Scientist: The target is a flavodoxin domain-containing protein from a Dehalococcoidia bacterium, possibly just one domain of it.

Its sequence is: MRTAIIYRSFLGSTRKYAEWLHESIESSDLFKPRQIHDKKLAEYDLVIICSGTYAGWISLRGYLTKKWPALQGKKVILLVVGLVPPEDAESIAAYMKIPENIRQEIQYFKVPGRWGSRNRDAVKKENLQPVLEYIQGLQS

The starting design, an 88-residue minibinder, is: MTKEEKKRLLLQASFYGMIEMFLKTEEMFKIGKKILDIMKEAFKDNEDLYDFYLTLYDIYKDVKKMSEKEKKIVLSWVERYIEEYKKQ

What is the site like?

Colleague: Target loops present the hydrophobic F10, L11, Y54, W57 and W115, bordered by charged residues including R8, K32, R34, R61, E90, R114 and R118. The binder faces them with helices 1, 3 and 4. Every structure and binding effect here is computed, not measured. Each variant builds on the running best and replaces it only if predicted to be better.

Scientist: Does M1S/T55W hurt or help binding?

Colleague: It is predicted to hurt. The binder's first residue loses target S117. In helix 3, T55 rests against target F10, Y54 and S59, while tryptophan trades F10 for L11. The ring may be too bulky there, though either mutation could be responsible.

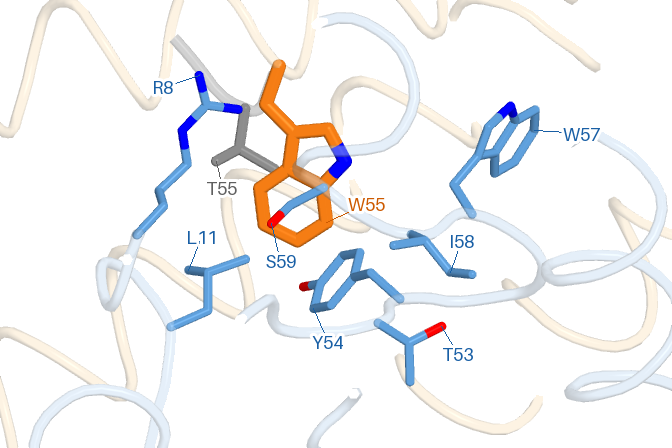
T55W near target L11, Y54 and S59, with the old side chain gray, the new one orange and target residues blue. Dashes in these pictures mark polar contacts in a single prediction; the text counts only contacts that most of the models share.

Scientist: Would Q12E/E84A leave binding unaffected?

Colleague: Yes, essentially, in the prediction. Binder position 12 keeps its packing and its hydrogen bond to the target's G116 backbone, but loses the one to R114. In helix 4, alanine gives up a salt bridge to target R118. Both lost links appear dispensable in this setting.

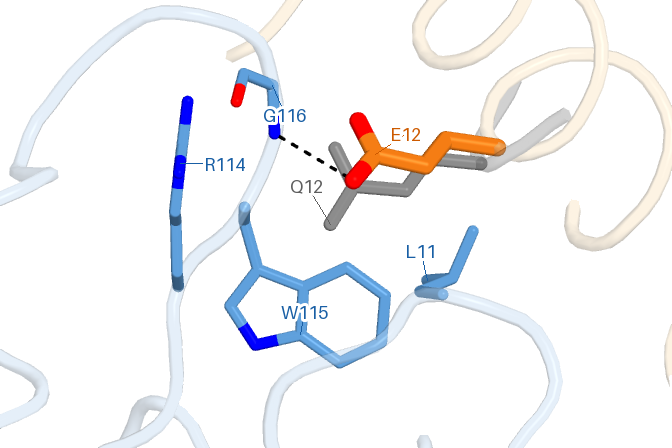
Q12E beside target L11, R114, W115 and G116.

Scientist: Does W77F/Y81K gain or lose affinity?

Colleague: It loses predicted affinity. Binder W77 spreads over target A55, G56, A89, E90 and A93, whereas phenylalanine finds no lasting contact. K81 forms a salt bridge with target E90 but lacks tyrosine's packing against A55, L83 and W115. One ion pair probably cannot replace so much aromatic surface on helix 4.

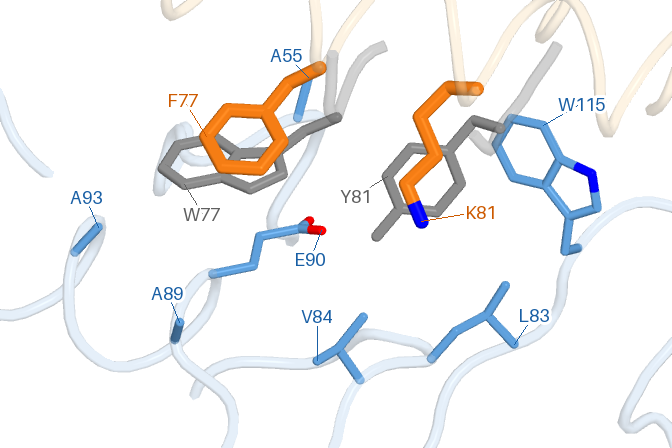
W77F/Y81K near target A55, L83, E90 and W115.

Scientist: Would F15L/D58E count as affinity-maturing?

Colleague: Yes, computed affinity rises, and this becomes the running best. In helix 1, leucine keeps target Y54 but loses the ring's contact with F10. In helix 3, E58 only grazes target R8, whose salt bridge passes from binder D58 to D51. That rearrangement may suit the arginine, but neither mutation is tested alone.

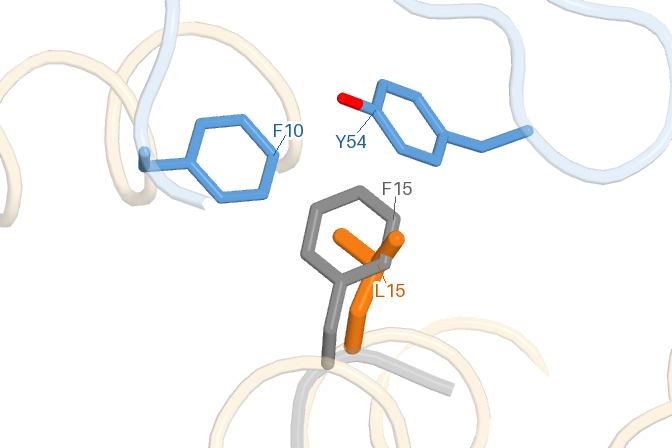
F15L beside target F10 and Y54.

Scientist: Is E47S/F52V a help or a hindrance?

Colleague: Neither, as modelled. In helix 3, serine exchanges E47's salt bridge to target K32 for contact with R34, and valine touches target F10 as phenylalanine does. This suggests that binder position 52 can manage without a ring.

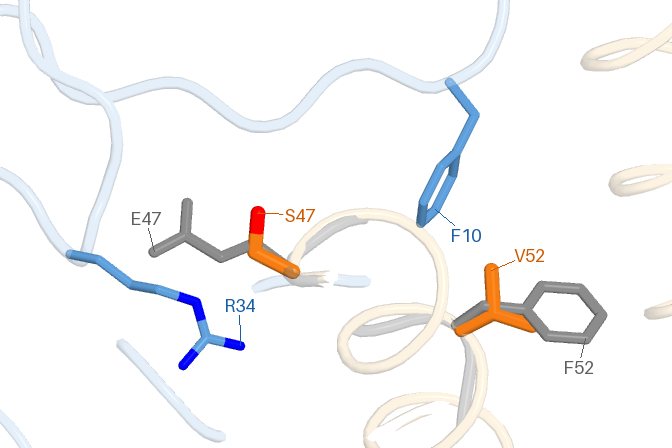
E47S/F52V near target F10 and R34, with the old binder laid onto the new pose.

Scientist: Is binding unchanged by R8Q/G17K?

Colleague: No, it is predicted to rise, so both helix 1 mutations join the running best. Glutamine still lies against target L11, giving up arginine's backbone hydrogen bonds but removing a positive charge near target R114. Relief of repulsion is a plausible reason. Binder L9 and Y85 also gain contacts with target W115. Position 17 has no stable target contact either way, though replacing glycine may steady the helix.

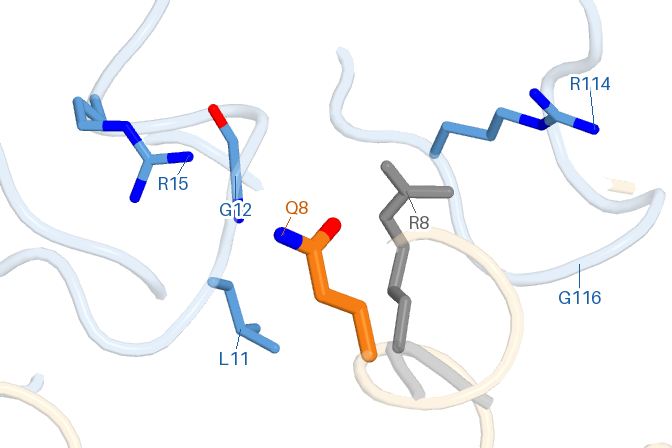
R8Q near target L11, R114 and G116.

Scientist: Does S14A/K69E gain or lose affinity against the running best?

Colleague: Neither; predicted affinity is conserved. These binder positions, in helices 1 and 4, make no persistent target contact before or after, which may be why even a charge reversal is tolerated.

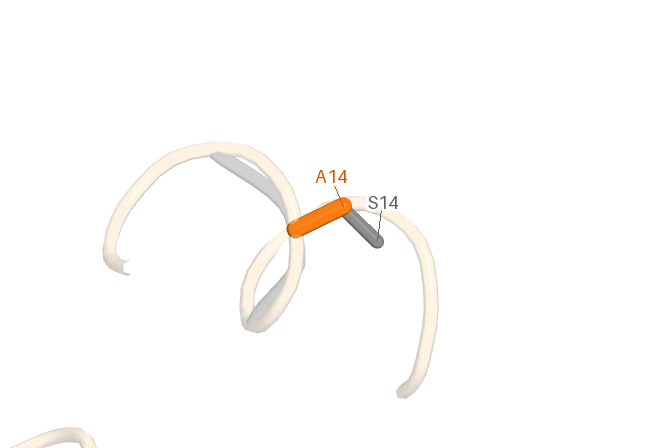
S14A, with no target residue close enough to draw.

Scientist: Does L10E/E84A mature affinity?

Colleague: No, it erodes modelled affinity. Binder E84 now touches target W115 as well as pairing with R118, and alanine scarcely reaches either. Since E84A is tolerated alongside Q12E earlier, the cost may reflect the changed background or an indirect effect of L10E, which sits off the interface in helix 1.

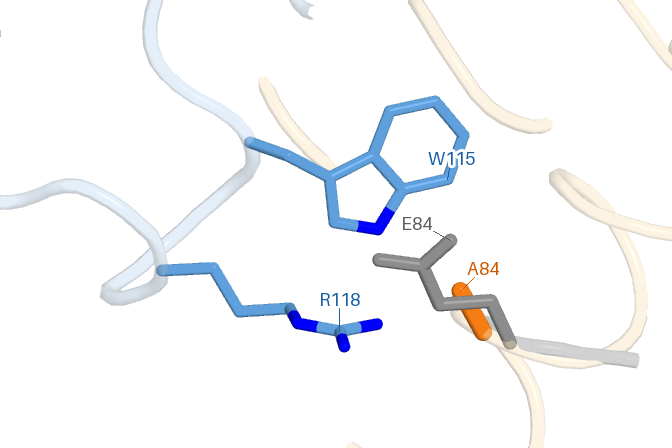
E84A beside target W115 and R118.

Scientist: Does E4K/S14A help or hurt?

Colleague: Neither, by prediction. Both positions lie in the binder's first helix, and neither the old nor the new side chains engage the target steadily.

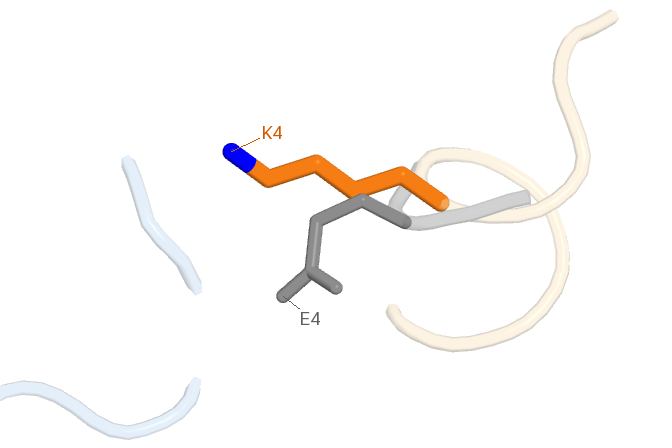
E4K, with no target residue near enough to show.

Scientist: Would I59S/V74W leave binding where it is?

Colleague: No, binding is expected to drop. Binder I59 and V74 both lean on target W57. Serine keeps that contact and hydrogen-bonds to target Y54, while tryptophan adds target A55, G56, A93 and K97. Those gains do not explain the drop; perhaps the original aliphatic pair fits around W57 better.

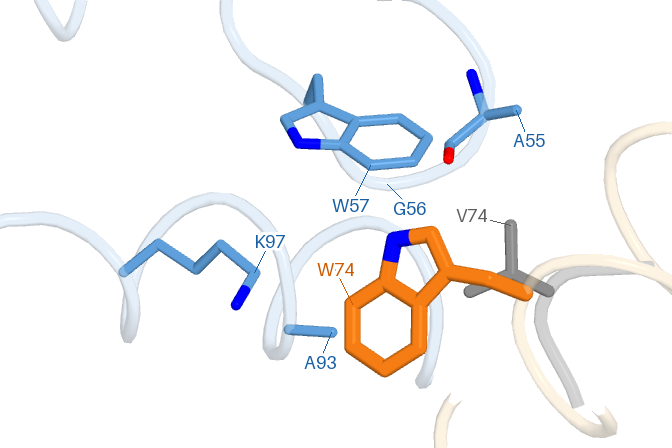
V74W among target A55, G56, W57, A93 and K97.

Scientist: Is affinity gained or lost with I19L/Y81R?

Colleague: Lost, in the model. Binder L19 makes firmer contact with target W57 than isoleucine does. R81 keeps target L83 and pairs with E90, but swaps tyrosine's packing against W115 for a backbone hydrogen bond. As with lysine, charge seems a poor substitute for the ring.

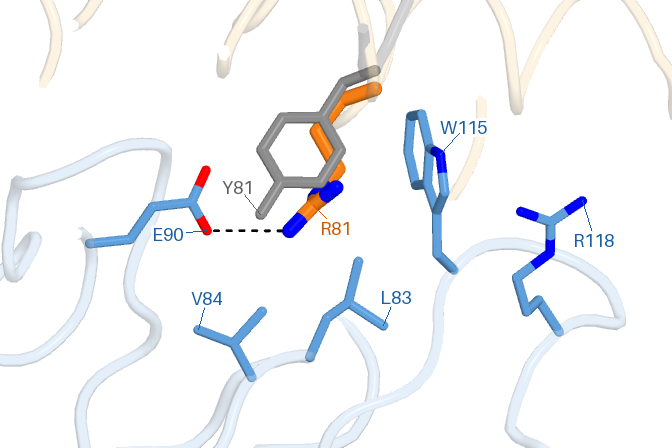
Y81R near target L83, E90 and W115.

Scientist: Is D48R/D51E an affinity-maturing change?

Colleague: No, predicted affinity erodes. In helix 3, arginine stays against target F10 but loses D48's hydrogen bond to S9 and salt bridge to K32. E51 retains target R8 while losing K32 and R34. This basic patch probably prefers the short acids to an added positive charge.

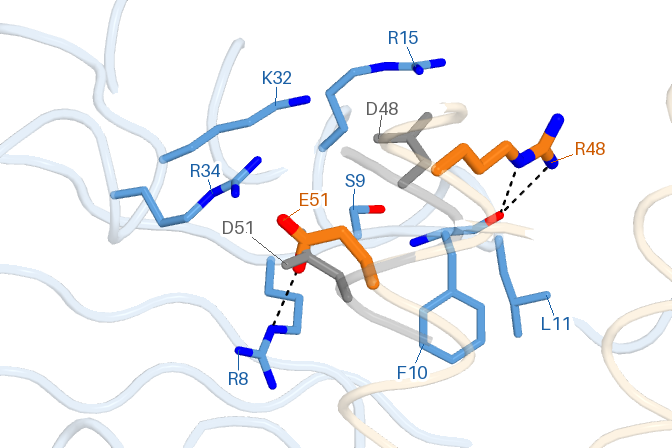
D48R/D51E near target R8, S9, F10, K32 and R34.

Scientist: Does L9K/Q12E help binding or hurt it?

Colleague: It hurts predicted binding. Lysine loses the binder's L9 contacts with target W115. E12 gains a salt bridge to target R114, but binder E5 loses its own, and position 12 leaves target Y54. The earlier tolerance of Q12E points toward L9K, although the background differs.

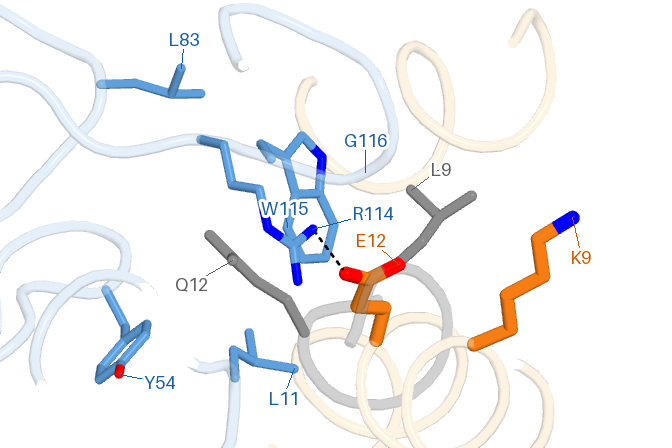
L9K/Q12E near target L11, Y54, R114 and W115.

Scientist: Is it true that L9K/Y81K leaves binding unaffected?

Colleague: No, computed binding falls. Binder K9 touches target G116 instead of W115, and K81 pairs with target E90 without covering L83 or W115. Both mutations take hydrophobic contact away from W115, a likely source of the loss.

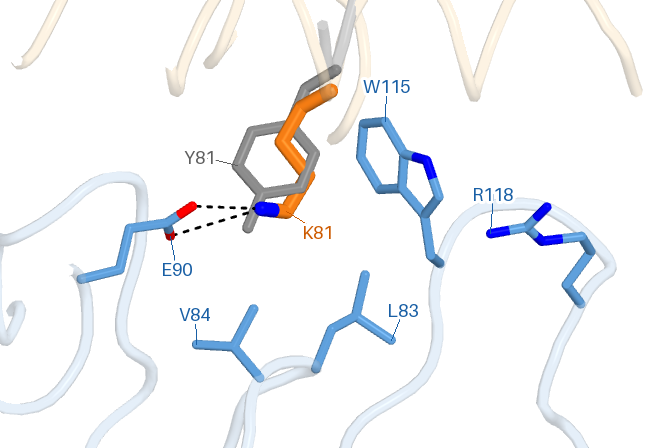
Y81K beside target L83, E90 and W115.

Scientist: Does E47M/D62A gain affinity or lose it?

Colleague: It is predicted to lose it. Methionine touches target K32 and Q35 but cannot form E47's salt bridge. Alanine stays against target W57 without D62's hydrogen bond to it or salt bridge to R61. Because an earlier variant tolerates losing binder E47's charge, D62A is the likelier cause.

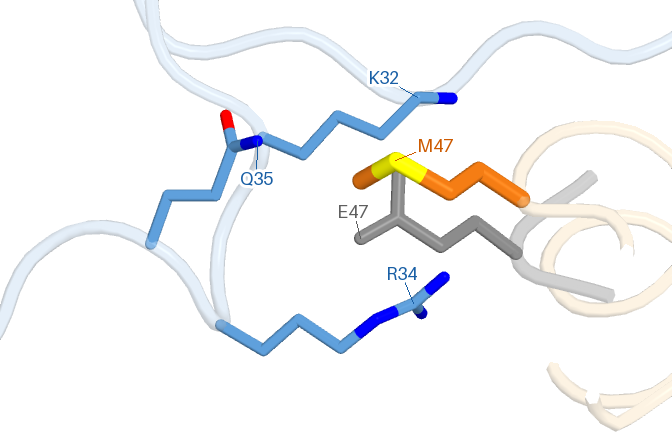
E47M near target K32, R34 and Q35.

Scientist: Would A13N/E84D mature affinity?

Colleague: No, modelled affinity declines. Binder position 13 only brushes target W115 either way, and D84 keeps glutamate's contacts with target W115 and R118. Binder L9 and T55 lose hydrogen bonds elsewhere, but the mutated residues' own contacts offer no explanation.

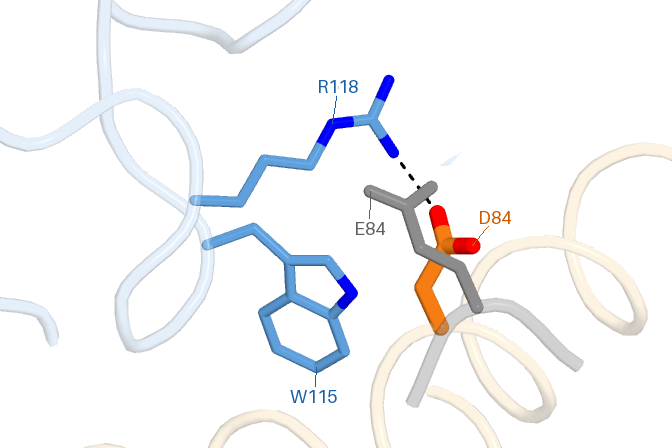
E84D beside target W115 and R118.

Scientist: Does Q8Y/D51W hurt or help?

Colleague: Neither, according to the prediction. Binder Y8 adds target F10 to its contact with L11. W51 gives up aspartate's salt bridges to target R8, K32 and R34 and lies against R8, L60 and Y63. New packing may offset the lost charge pairing.

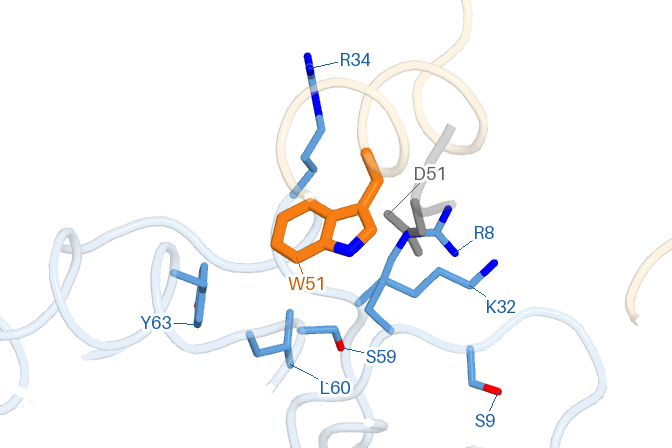
D51W among target R8, K32, R34, L60 and Y63.

Scientist: Would binding stay the same with T55K/E70W?

Colleague: No, predicted binding drops sharply, and the variant cannot be placed reliably on the target, so its contacts are unknown. In the running best, binder T55 hydrogen-bonds to target R8 and S59 while nestling against F10 and Y54. A long, positive lysine might crowd that spot and repel the arginine. Binder E70, in helix 4, has no regular target contact, but its replacement could contribute.

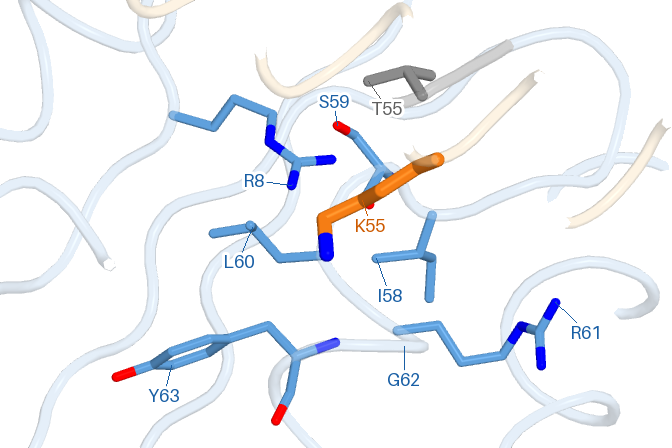
T55K near target R8 and S59, with the variant laid onto the earlier design's pose.

Scientist: Does D48E/E70I gain or lose affinity?

Colleague: It loses a great deal of predicted affinity. Binder E48 keeps the charge, yet loses the hydrogen bond to target S9 and the salt bridge to K32, and hardly meets F10. Aspartate's shorter reach may be what fits. Binder position 70 remains off the interface, but it changes in both of the largest losses, so an indirect role is possible.

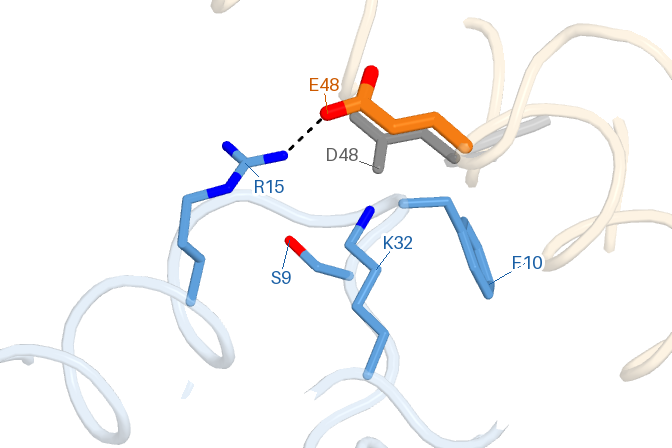
D48E near target S9, F10, R15 and K32.

Scientist: Which design is best overall?

Colleague: The one carrying R8Q/F15L/G17K/D58E. It is predicted to bind better than the start, with a confidently modelled interface.

Its sequence is: MTKEEKKQLLLQASLYKMIEMFLKTEEMFKIGKKILDIMKEAFKDNEDLYDFYLTLYEIYKDVKKMSEKEKKIVLSWVERYIEEYKKQ

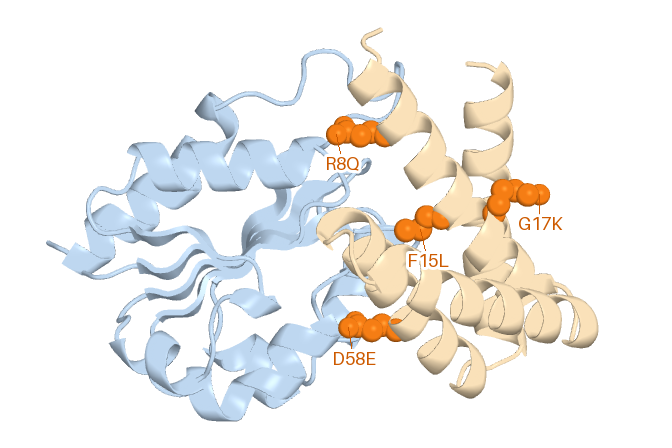
The final complex, with the target pale blue, the binder pale orange and side chains that differ from the start as orange spheres.

Scientist: So what does this target want from a binder?

Colleague: The predictions favor hydrophobic cover for its aromatic loop residues, with well-placed acids around them. Mutations come in pairs throughout, so preferences at single positions are inferences.

On binder helix 1, they favor neutral glutamine at 8 near target R114, leucine at 9 against W115, and leucine at 15, which meets both F10 and Y54 in the final model. On helix 3, they favor aspartate at 48 for target S9 and K32, a small polar threonine at 55, and aspartate at 62 for target W57 and R61. Binder I59 and V74 give target W57 aliphatic neighbors. On helix 4, they favor the large aromatics W77 and Y81, the latter both packing against target W115 and hydrogen-bonding to E90. Binder positions 51 and 52 look more flexible, as do 4, 14 and 69 away from the interface.

The predictions argue against positive side chains at binder positions 9, 48, 55 and 81, extra bulk at 55, and even a slightly longer acid at 48. They also suggest caution in changing the I59 and V74 pair or replacing E70.